# Substitutions in a 66-residue minibinder against the endoribonuclease YbeY

Target, bacterial YbeY: METDIIPPSCCKIKSKNISLIVKHIFKELYPDIGKNKVLEIIFVSENEIRDYNKQYRKIPRSTNVLTFMYSELDDYIPTLASIVLCIDVIKRRAKAHKRGINDELKHTLIHGILHAAGFDHHKLSQRKKMRALEDKYMKEFQTVVLI

Starting binder: MKSKEELLEELKEVYVSISKAFRKKYREKGKNSPVSPSDLLELHIFYYIVVSFLLGKDYELKVKDS

Here is the predicted structure of the unmutated complex.
Amino acid sequence: METDIIPPSCCKIKSKNISLIVKHIFKELYPDIGKNKVLEIIFVSENEIRDYNKQYRKIPRSTNVLTFMYSELDDYIPTLASIVLCIDVIKRRAKAHKRGINDELKHTLIHGILHAAGFDHHKLSQRKKMRALEDKYMKEFQTVVLI
Amino acid sequence: MKSKEELLEELKEVYVSISKAFRKKYREKGKNSPVSPSDLLELHIFYYIVVSFLLGKDYELKVKDS
């Protein structure tokens, strides 16, 4: 799985480490997926992510992450998904959760990666499975620095 | 006459070329780029819709939150 990362303008991120997390998760969960696919990771402003949330989910609020999934199409679309992140919302949530920005970004990123891999949390059983994977990968990557 | 498959392949080539040009401009100019990260996202969404239409599929774009 290749990654294409458009970093935030406001701070430096460790794009190589983001790519390593993506490759590890996809190799473990879907080793045959993404041979000619790209996972796109885009950092946007709070106004931009709020506008996307309003336009595509009909929820006029900012959020930390939106995952746009293109996987239902054939090999005609080279991008598997776009994980759209807002560092300002992530920073604010990190403060509210009383934890570091690195762990908040990491958790948010892993959440988006799992959506891109086809996981969901609409039903209770889906939420439990997704949370279990999030906890597992947060532990596995606990020493990895992203920001 | 071009087949649907040939048209889809040509469209993919155009999309890839435009996407590369947008990324190159953003890398070169950063904040001063006429192309923003959100413009790249809109390009991907537009391409998804067009491909979905040409394949005769429902183009329900799935978007998930936190």

The site includes the target's N-terminal Asp4 and Ile6, an aromatic surface formed by Tyr52, Tyr56, Phe68 and Tyr70, and the stretch from Leu73 to Pro78. The binder covers it with two helices and a C-terminal tail that runs along target Thr67 to Met69. All structures and binding outcomes here are computed predictions, not measurements. Every substitution is made in the binder's parent sequence, the best design so far.

## 1. S38I and L61W

S38I with L61W yields a looser predicted binder. Binder Ile38 packs against target Glu48 and Tyr52 but loses serine's hydrogen bonds to them. Binder Trp61 retains target Tyr56 while leaving Phe68 and Tyr70. Either loss could be responsible.

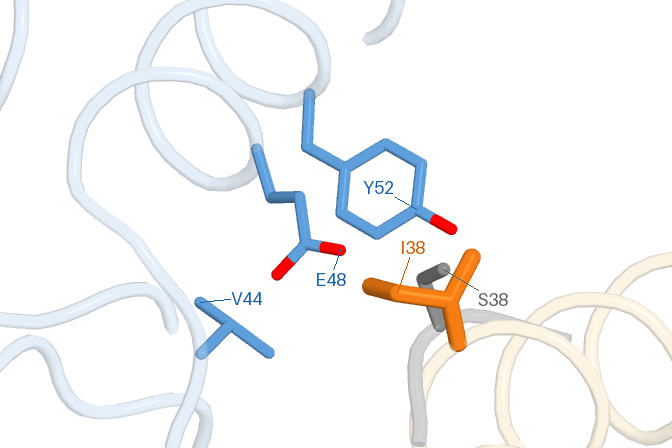
S38I near target Val44, Glu48 and Tyr52, with the old side chain gray, the new one orange and target residues blue. Here and below, any dashes link polar atoms that lie close in one sampled model; some don't hold up in repeat predictions, and the text doesn't count them.

## 2. K62P and D65S

The model suggests that K62P with D65S raises affinity. Binder Pro62 gives up a salt bridge to target Glu72 but keeps the backbone hydrogen bond to Met69, and its ring may stiffen the tail. Binder Ser65 replaces a salt bridge to target Arg57 with a hydrogen bond. Both substitutions enter the parent sequence.

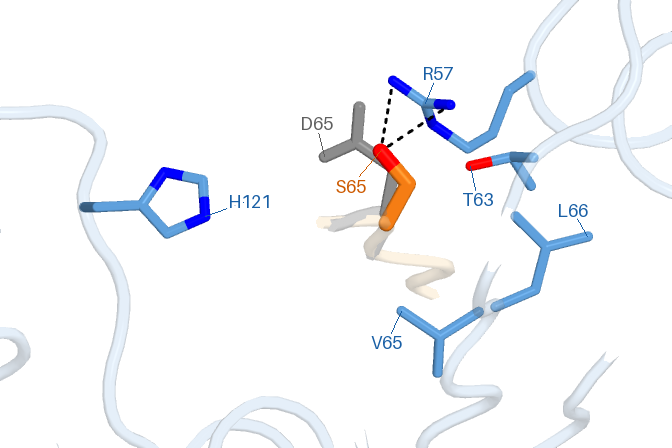
D65S near target Arg57, Leu66 and His121.

## 3. L61I and K64P

If we introduce L61I and K64P, we see looser predicted binding. Binder Pro64, which has no amide hydrogen, loses the backbone hydrogen bond to target Thr67 and shifts toward Tyr56 and Arg57. Binder Ile61 moves from target Phe68 and Tyr70 to Tyr56, suggesting a displaced tail.

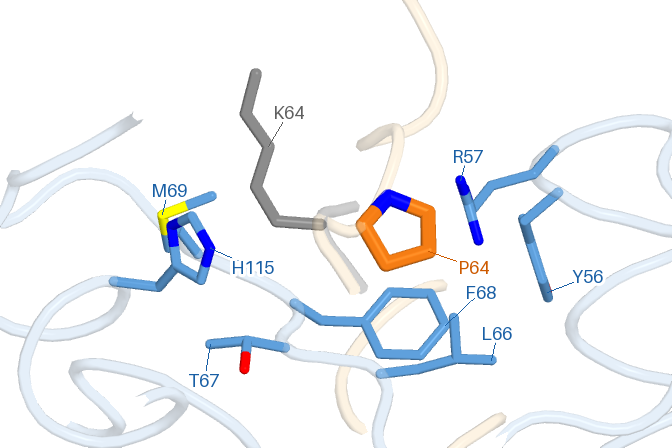
K64P near target Arg57, Thr67 and Met69.

## 4. L41Y and I45F

L41Y with I45F yields a far looser predicted binder. In the parent sequence, Leu41 rests on target Tyr52, Phe68 and Val84, and Ile45 on Tyr56 and Phe68. The variant cannot be placed reliably, perhaps because the added rings crowd this surface.

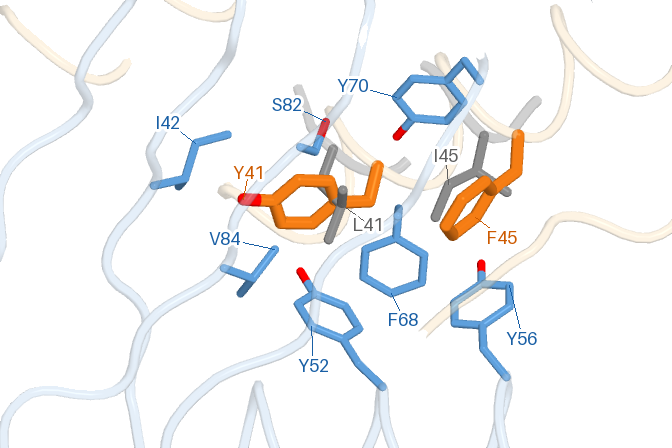
L41Y and I45F near target Tyr52, Tyr56, Phe68 and Val84.

## 5. Y47E and L61F

The model suggests that Y47E with L61F lowers affinity. Binder Glu47 keeps target Ile77 but loses both packing and a hydrogen bond with Tyr76, while binder Phe61 preserves leucine's contacts. Binder Tyr15 also detaches from target Pro78 and Thr79, so a charge beside this nonpolar stretch may be disruptive.

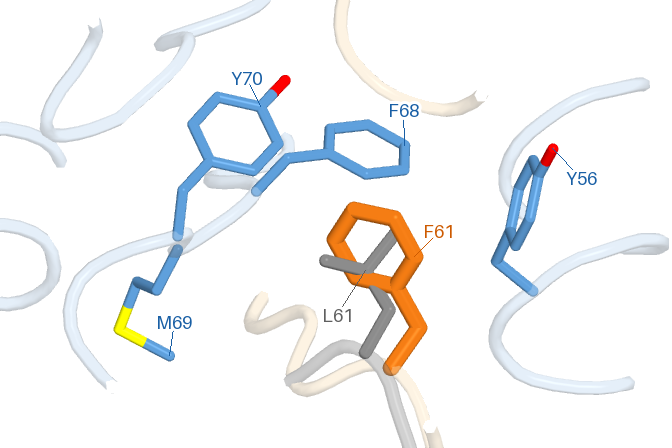
L61F near target Tyr56, Phe68 and Tyr70.

## 6. R23L and Y59E

With R23L and Y59E, predicted binding holds steady. Binder Leu23 trades salt bridges to target Asp4 and Glu40 for packing on Ile6, and binder Glu59 brings a like charge near target Glu72. Neither is kept.

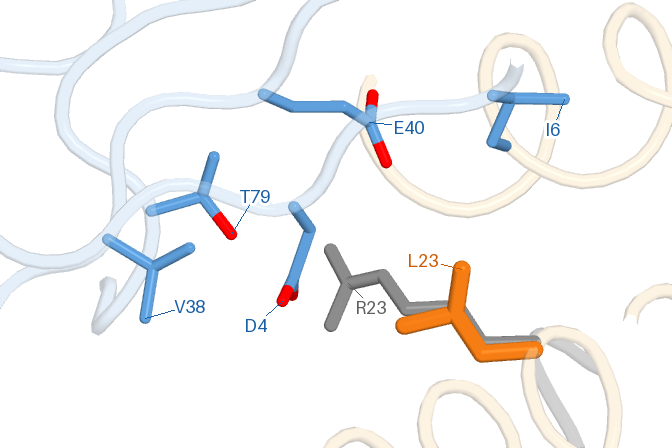
R23L near target Asp4, Ile6 and Glu40.

## 7. H44S and Y47A

H44S with Y47A yields a binder predicted to match the parent sequence, which is retained. Binder Ser44 still hydrogen-bonds to target Glu40 and packs on Tyr70. Binder Ala47 loses target Tyr76 and only grazes Ile77, so the tyrosine's contacts appear dispensable.

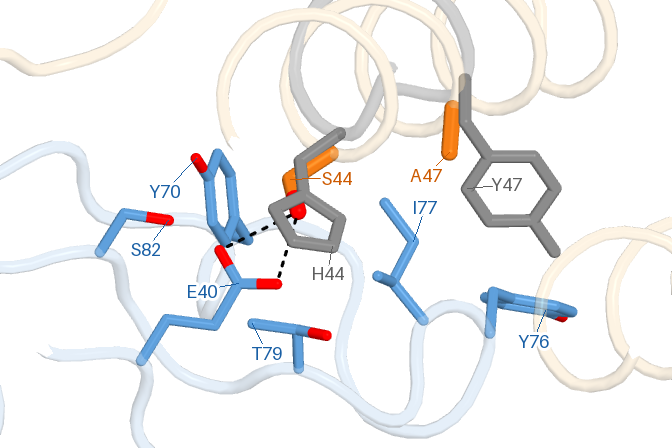
H44S and Y47A near target Glu40, Tyr70, Tyr76 and Ile77.

## 8. Y48G and V63Y

The model suggests that Y48G with V63Y reduces affinity. Binder Gly48 abandons target Tyr70 and Leu73, and glycine may also weaken the helix. Binder Tyr63 gains a hydrogen bond to the backbone of target Tyr56 but loses Leu66.

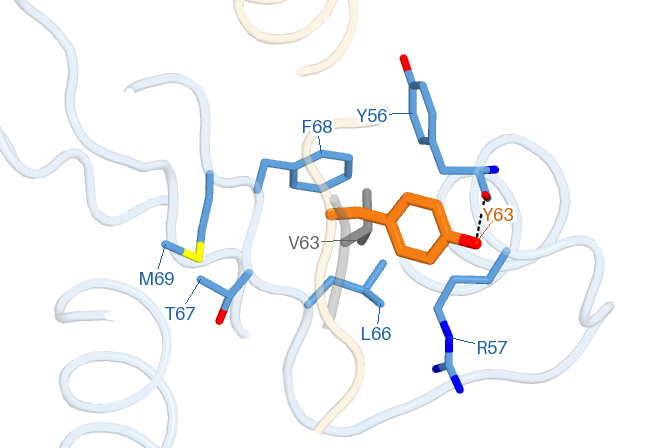
V63Y near target Tyr56, Arg57, Leu66 and Phe68.

## 9. Y26F and P62E

Introducing Y26F and P62E loosens predicted binding. Binder Phe26 still packs on target Ile6. Binder Glu62 holds target Met69 but lies close to Asp120, so charge repulsion and the loss of proline's rigidity are plausible causes.

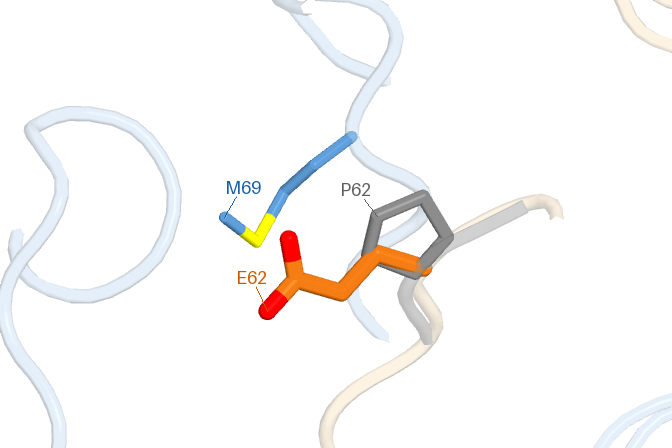
P62E beside target Met69.

## 10. Y47F and Y48R

Y47F with Y48R yields a predicted equivalent of the parent sequence and is not adopted. Binder Phe47 keeps target Ile77 but loses Tyr76. Binder Arg48 leaves target Leu73, packs on Tyr70 and Ile77, and hydrogen-bonds to the Tyr70 backbone. Its long side chain may partly replace the ring.

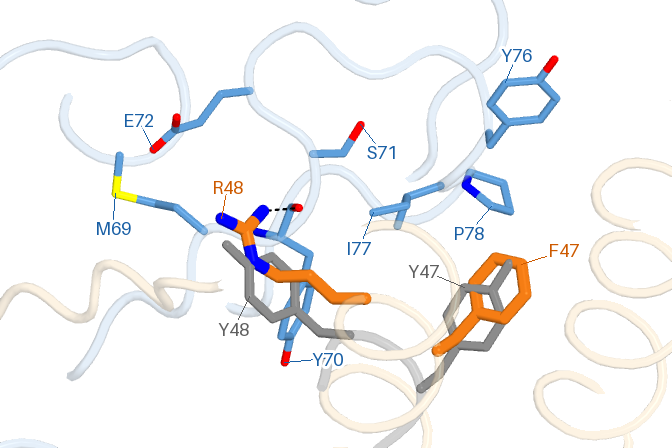
Y47F and Y48R near target Tyr70, Tyr76 and Ile77.

## 11. K31L and L61V

The model suggests that K31L with L61V leaves affinity where it was. Binder Leu31 still touches target Ser9, and binder Val61 still reaches target Phe68 and Tyr70, so a smaller aliphatic group seems sufficient there. The parent sequence stands.

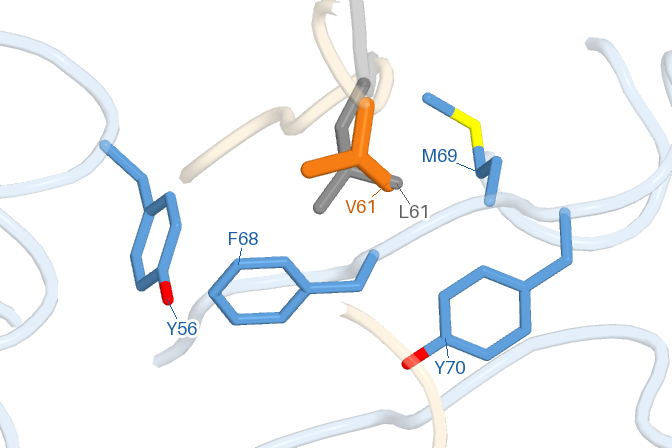
L61V near target Phe68 and Tyr70.

## 12. L55A and L61M

If we introduce L55A and L61M, predicted binding loosens. Binder Ala55 is too short to reach target Tyr76, whereas binder Met61 keeps target Phe68 and Tyr70 and adds Tyr56. The lost leucine packing is the more evident cost, though it is not tested alone.

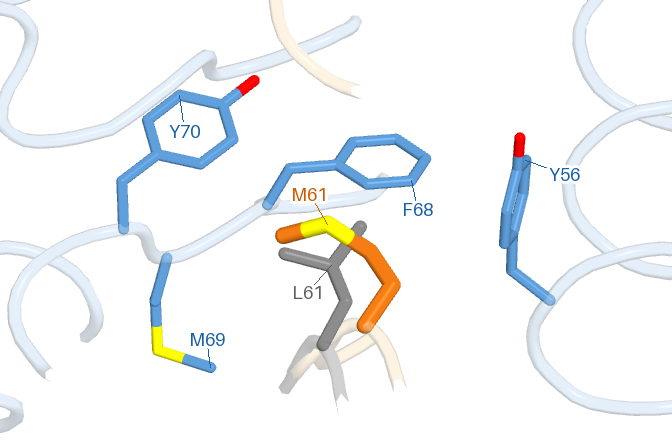
L61M near target Tyr56, Phe68 and Tyr70.

## 13. E42D and H44S

E42D with H44S yields a tighter predicted binder, and both are carried forward. Binder Asp42 keeps the hydrogen bond to target Tyr52, and binder Ser44 the one to target Glu40. Binder Leu41 gains packing on target Ile42, so the shorter side chains may let the helix seat more closely.

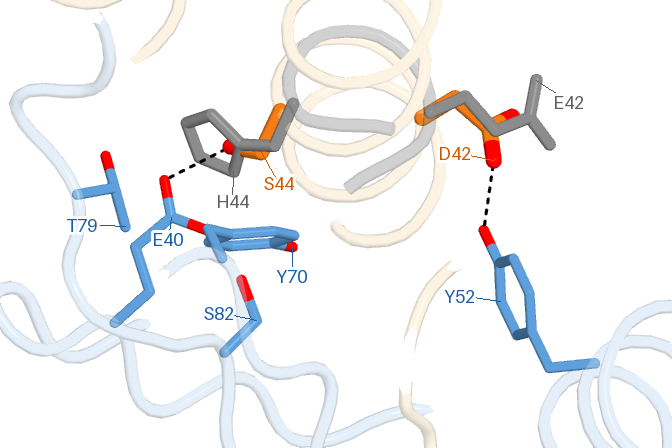
E42D and H44S near target Glu40, Tyr52 and Tyr70.

## 14. L41Y and I45L

The model suggests that L41Y with I45L leaves affinity far lower. Binder Tyr41 exchanges target Ile42 for Ser82, and binder Leu45 exchanges target Phe68 for Tyr70. L41Y is shared with variant 4, which points to excess bulk or a poorly accommodated hydroxyl, although position 45 changes both times.

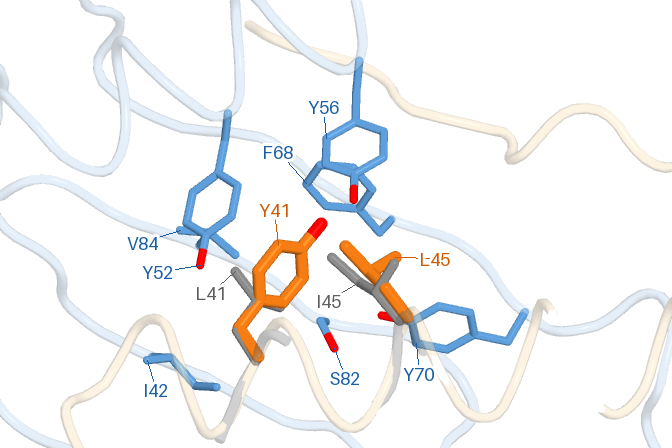
L41Y and I45L near target Ile42, Phe68, Tyr70 and Ser82.

## 15. I45Y and P62G

With I45Y and P62G, we see looser predicted binding. Binder Tyr45 keeps target Tyr56 but loses Phe68. Binder Gly62 retains the backbone hydrogen bond to target Met69 without packing on it, and probably makes the tail more flexible.

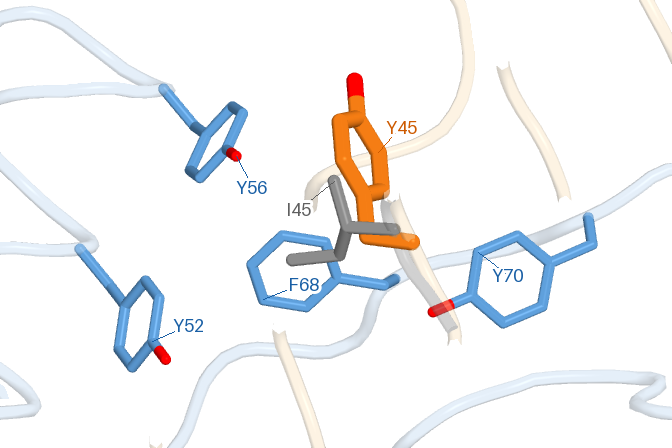
I45Y near target Tyr56 and Phe68.

## 16. L40I and L61I

L40I with L61I yields a tighter predicted binder and becomes the parent sequence. Binder Ile40 stays on target Ile6, and binder Ile61 on target Tyr56, Phe68 and Tyr70, so their contacts do not explain the gain. The presence of L61I here makes K64P the likelier liability in variant 3.

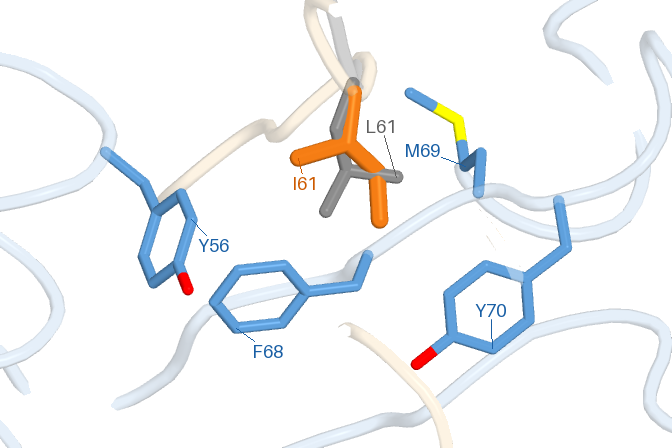
L61I near target Tyr56, Phe68 and Tyr70.

## 17. R23K and K64S

The model suggests that R23K with K64S raises affinity, and both are kept. Binder Lys23 retains the salt bridge to target Asp4 and adds one to Glu40, along with packing on Ile6. Binder Ser64 loses target Met69 but, unlike proline, preserves the backbone hydrogen bond to Thr67.

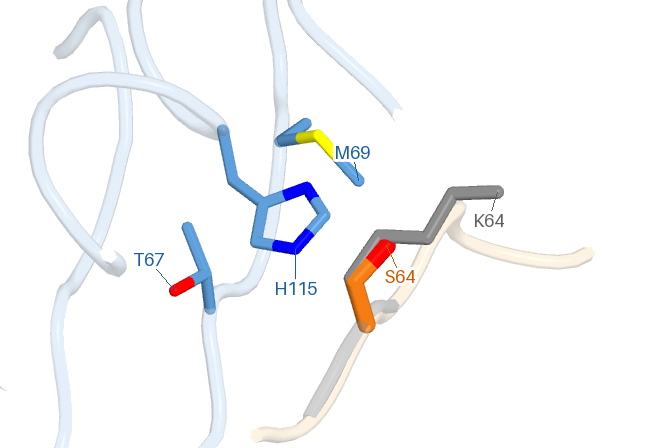
K64S near target Thr67, Met69 and His115.

## 18. L41V and Y48F

If we introduce L41V and Y48F, predicted binding stays level, and neither is adopted. Binder Val41 keeps leucine's contacts with target Ile42, Tyr52, Phe68 and Val84. Binder Phe48 loses target Ile77 but holds Tyr70 and Leu73, suggesting that the hydroxyl is unnecessary.

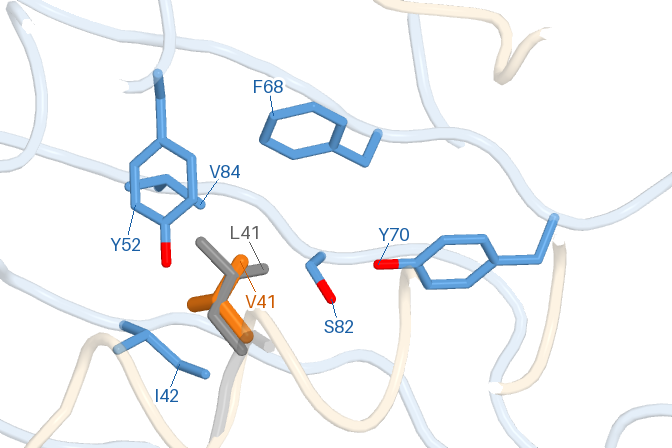
L41V near target Ile42, Tyr52, Phe68 and Val84.

## Final design and preferences of the target

The best design is variant 17, which carries R23K, L40I, E42D, H44S, L61I, K62P, K64S and D65S. It is predicted to bind far better than the starting binder, with a confidently modelled interface.

Final binder: MKSKEELLEELKEVYVSISKAFKKKYREKGKNSPVSPSDILDLSIFYYIVVSFLLGKDYEIPVSSS

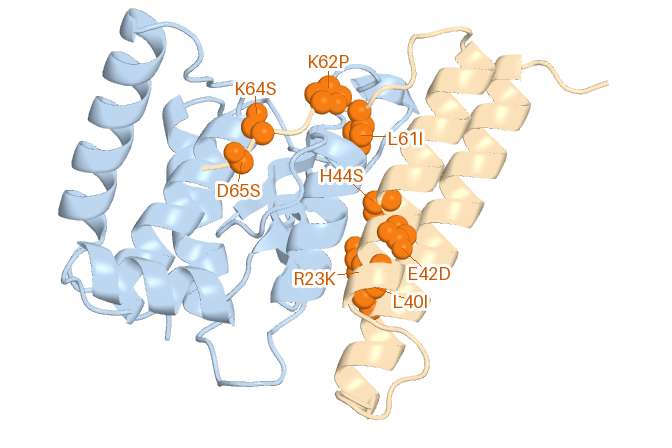
The final complex, with the target pale blue, the binder pale orange and side chains that differ from the start as orange spheres.

Because substitutions come in pairs, preferences at single positions are inferences. The predictions favor compact aliphatic side chains on the target's aromatic surface around Phe68: leucine or valine at binder position 41, isoleucine at 45 and 61, and valine at 63. Every variant with an aromatic ring at one of these positions fares worse, most severely those with Tyr41.

In the binder's tail, the predictions favor backbone pairing with target Thr67 and Met69, with proline at 62 and serine at 64 and 65. Around the core, they favor short hydrogen-bonding residues at binder positions 38, 42 and 44, lysine at 23 facing target Asp4 and Glu40, a large side chain at 48, and leucine at 55 against target Tyr76. Binder position 47 tolerates alanine or phenylalanine. Beyond added bulk in the core, the binder changes to avoid are proline at 64, glycine at 48 or 62, and glutamate at 47 or 62.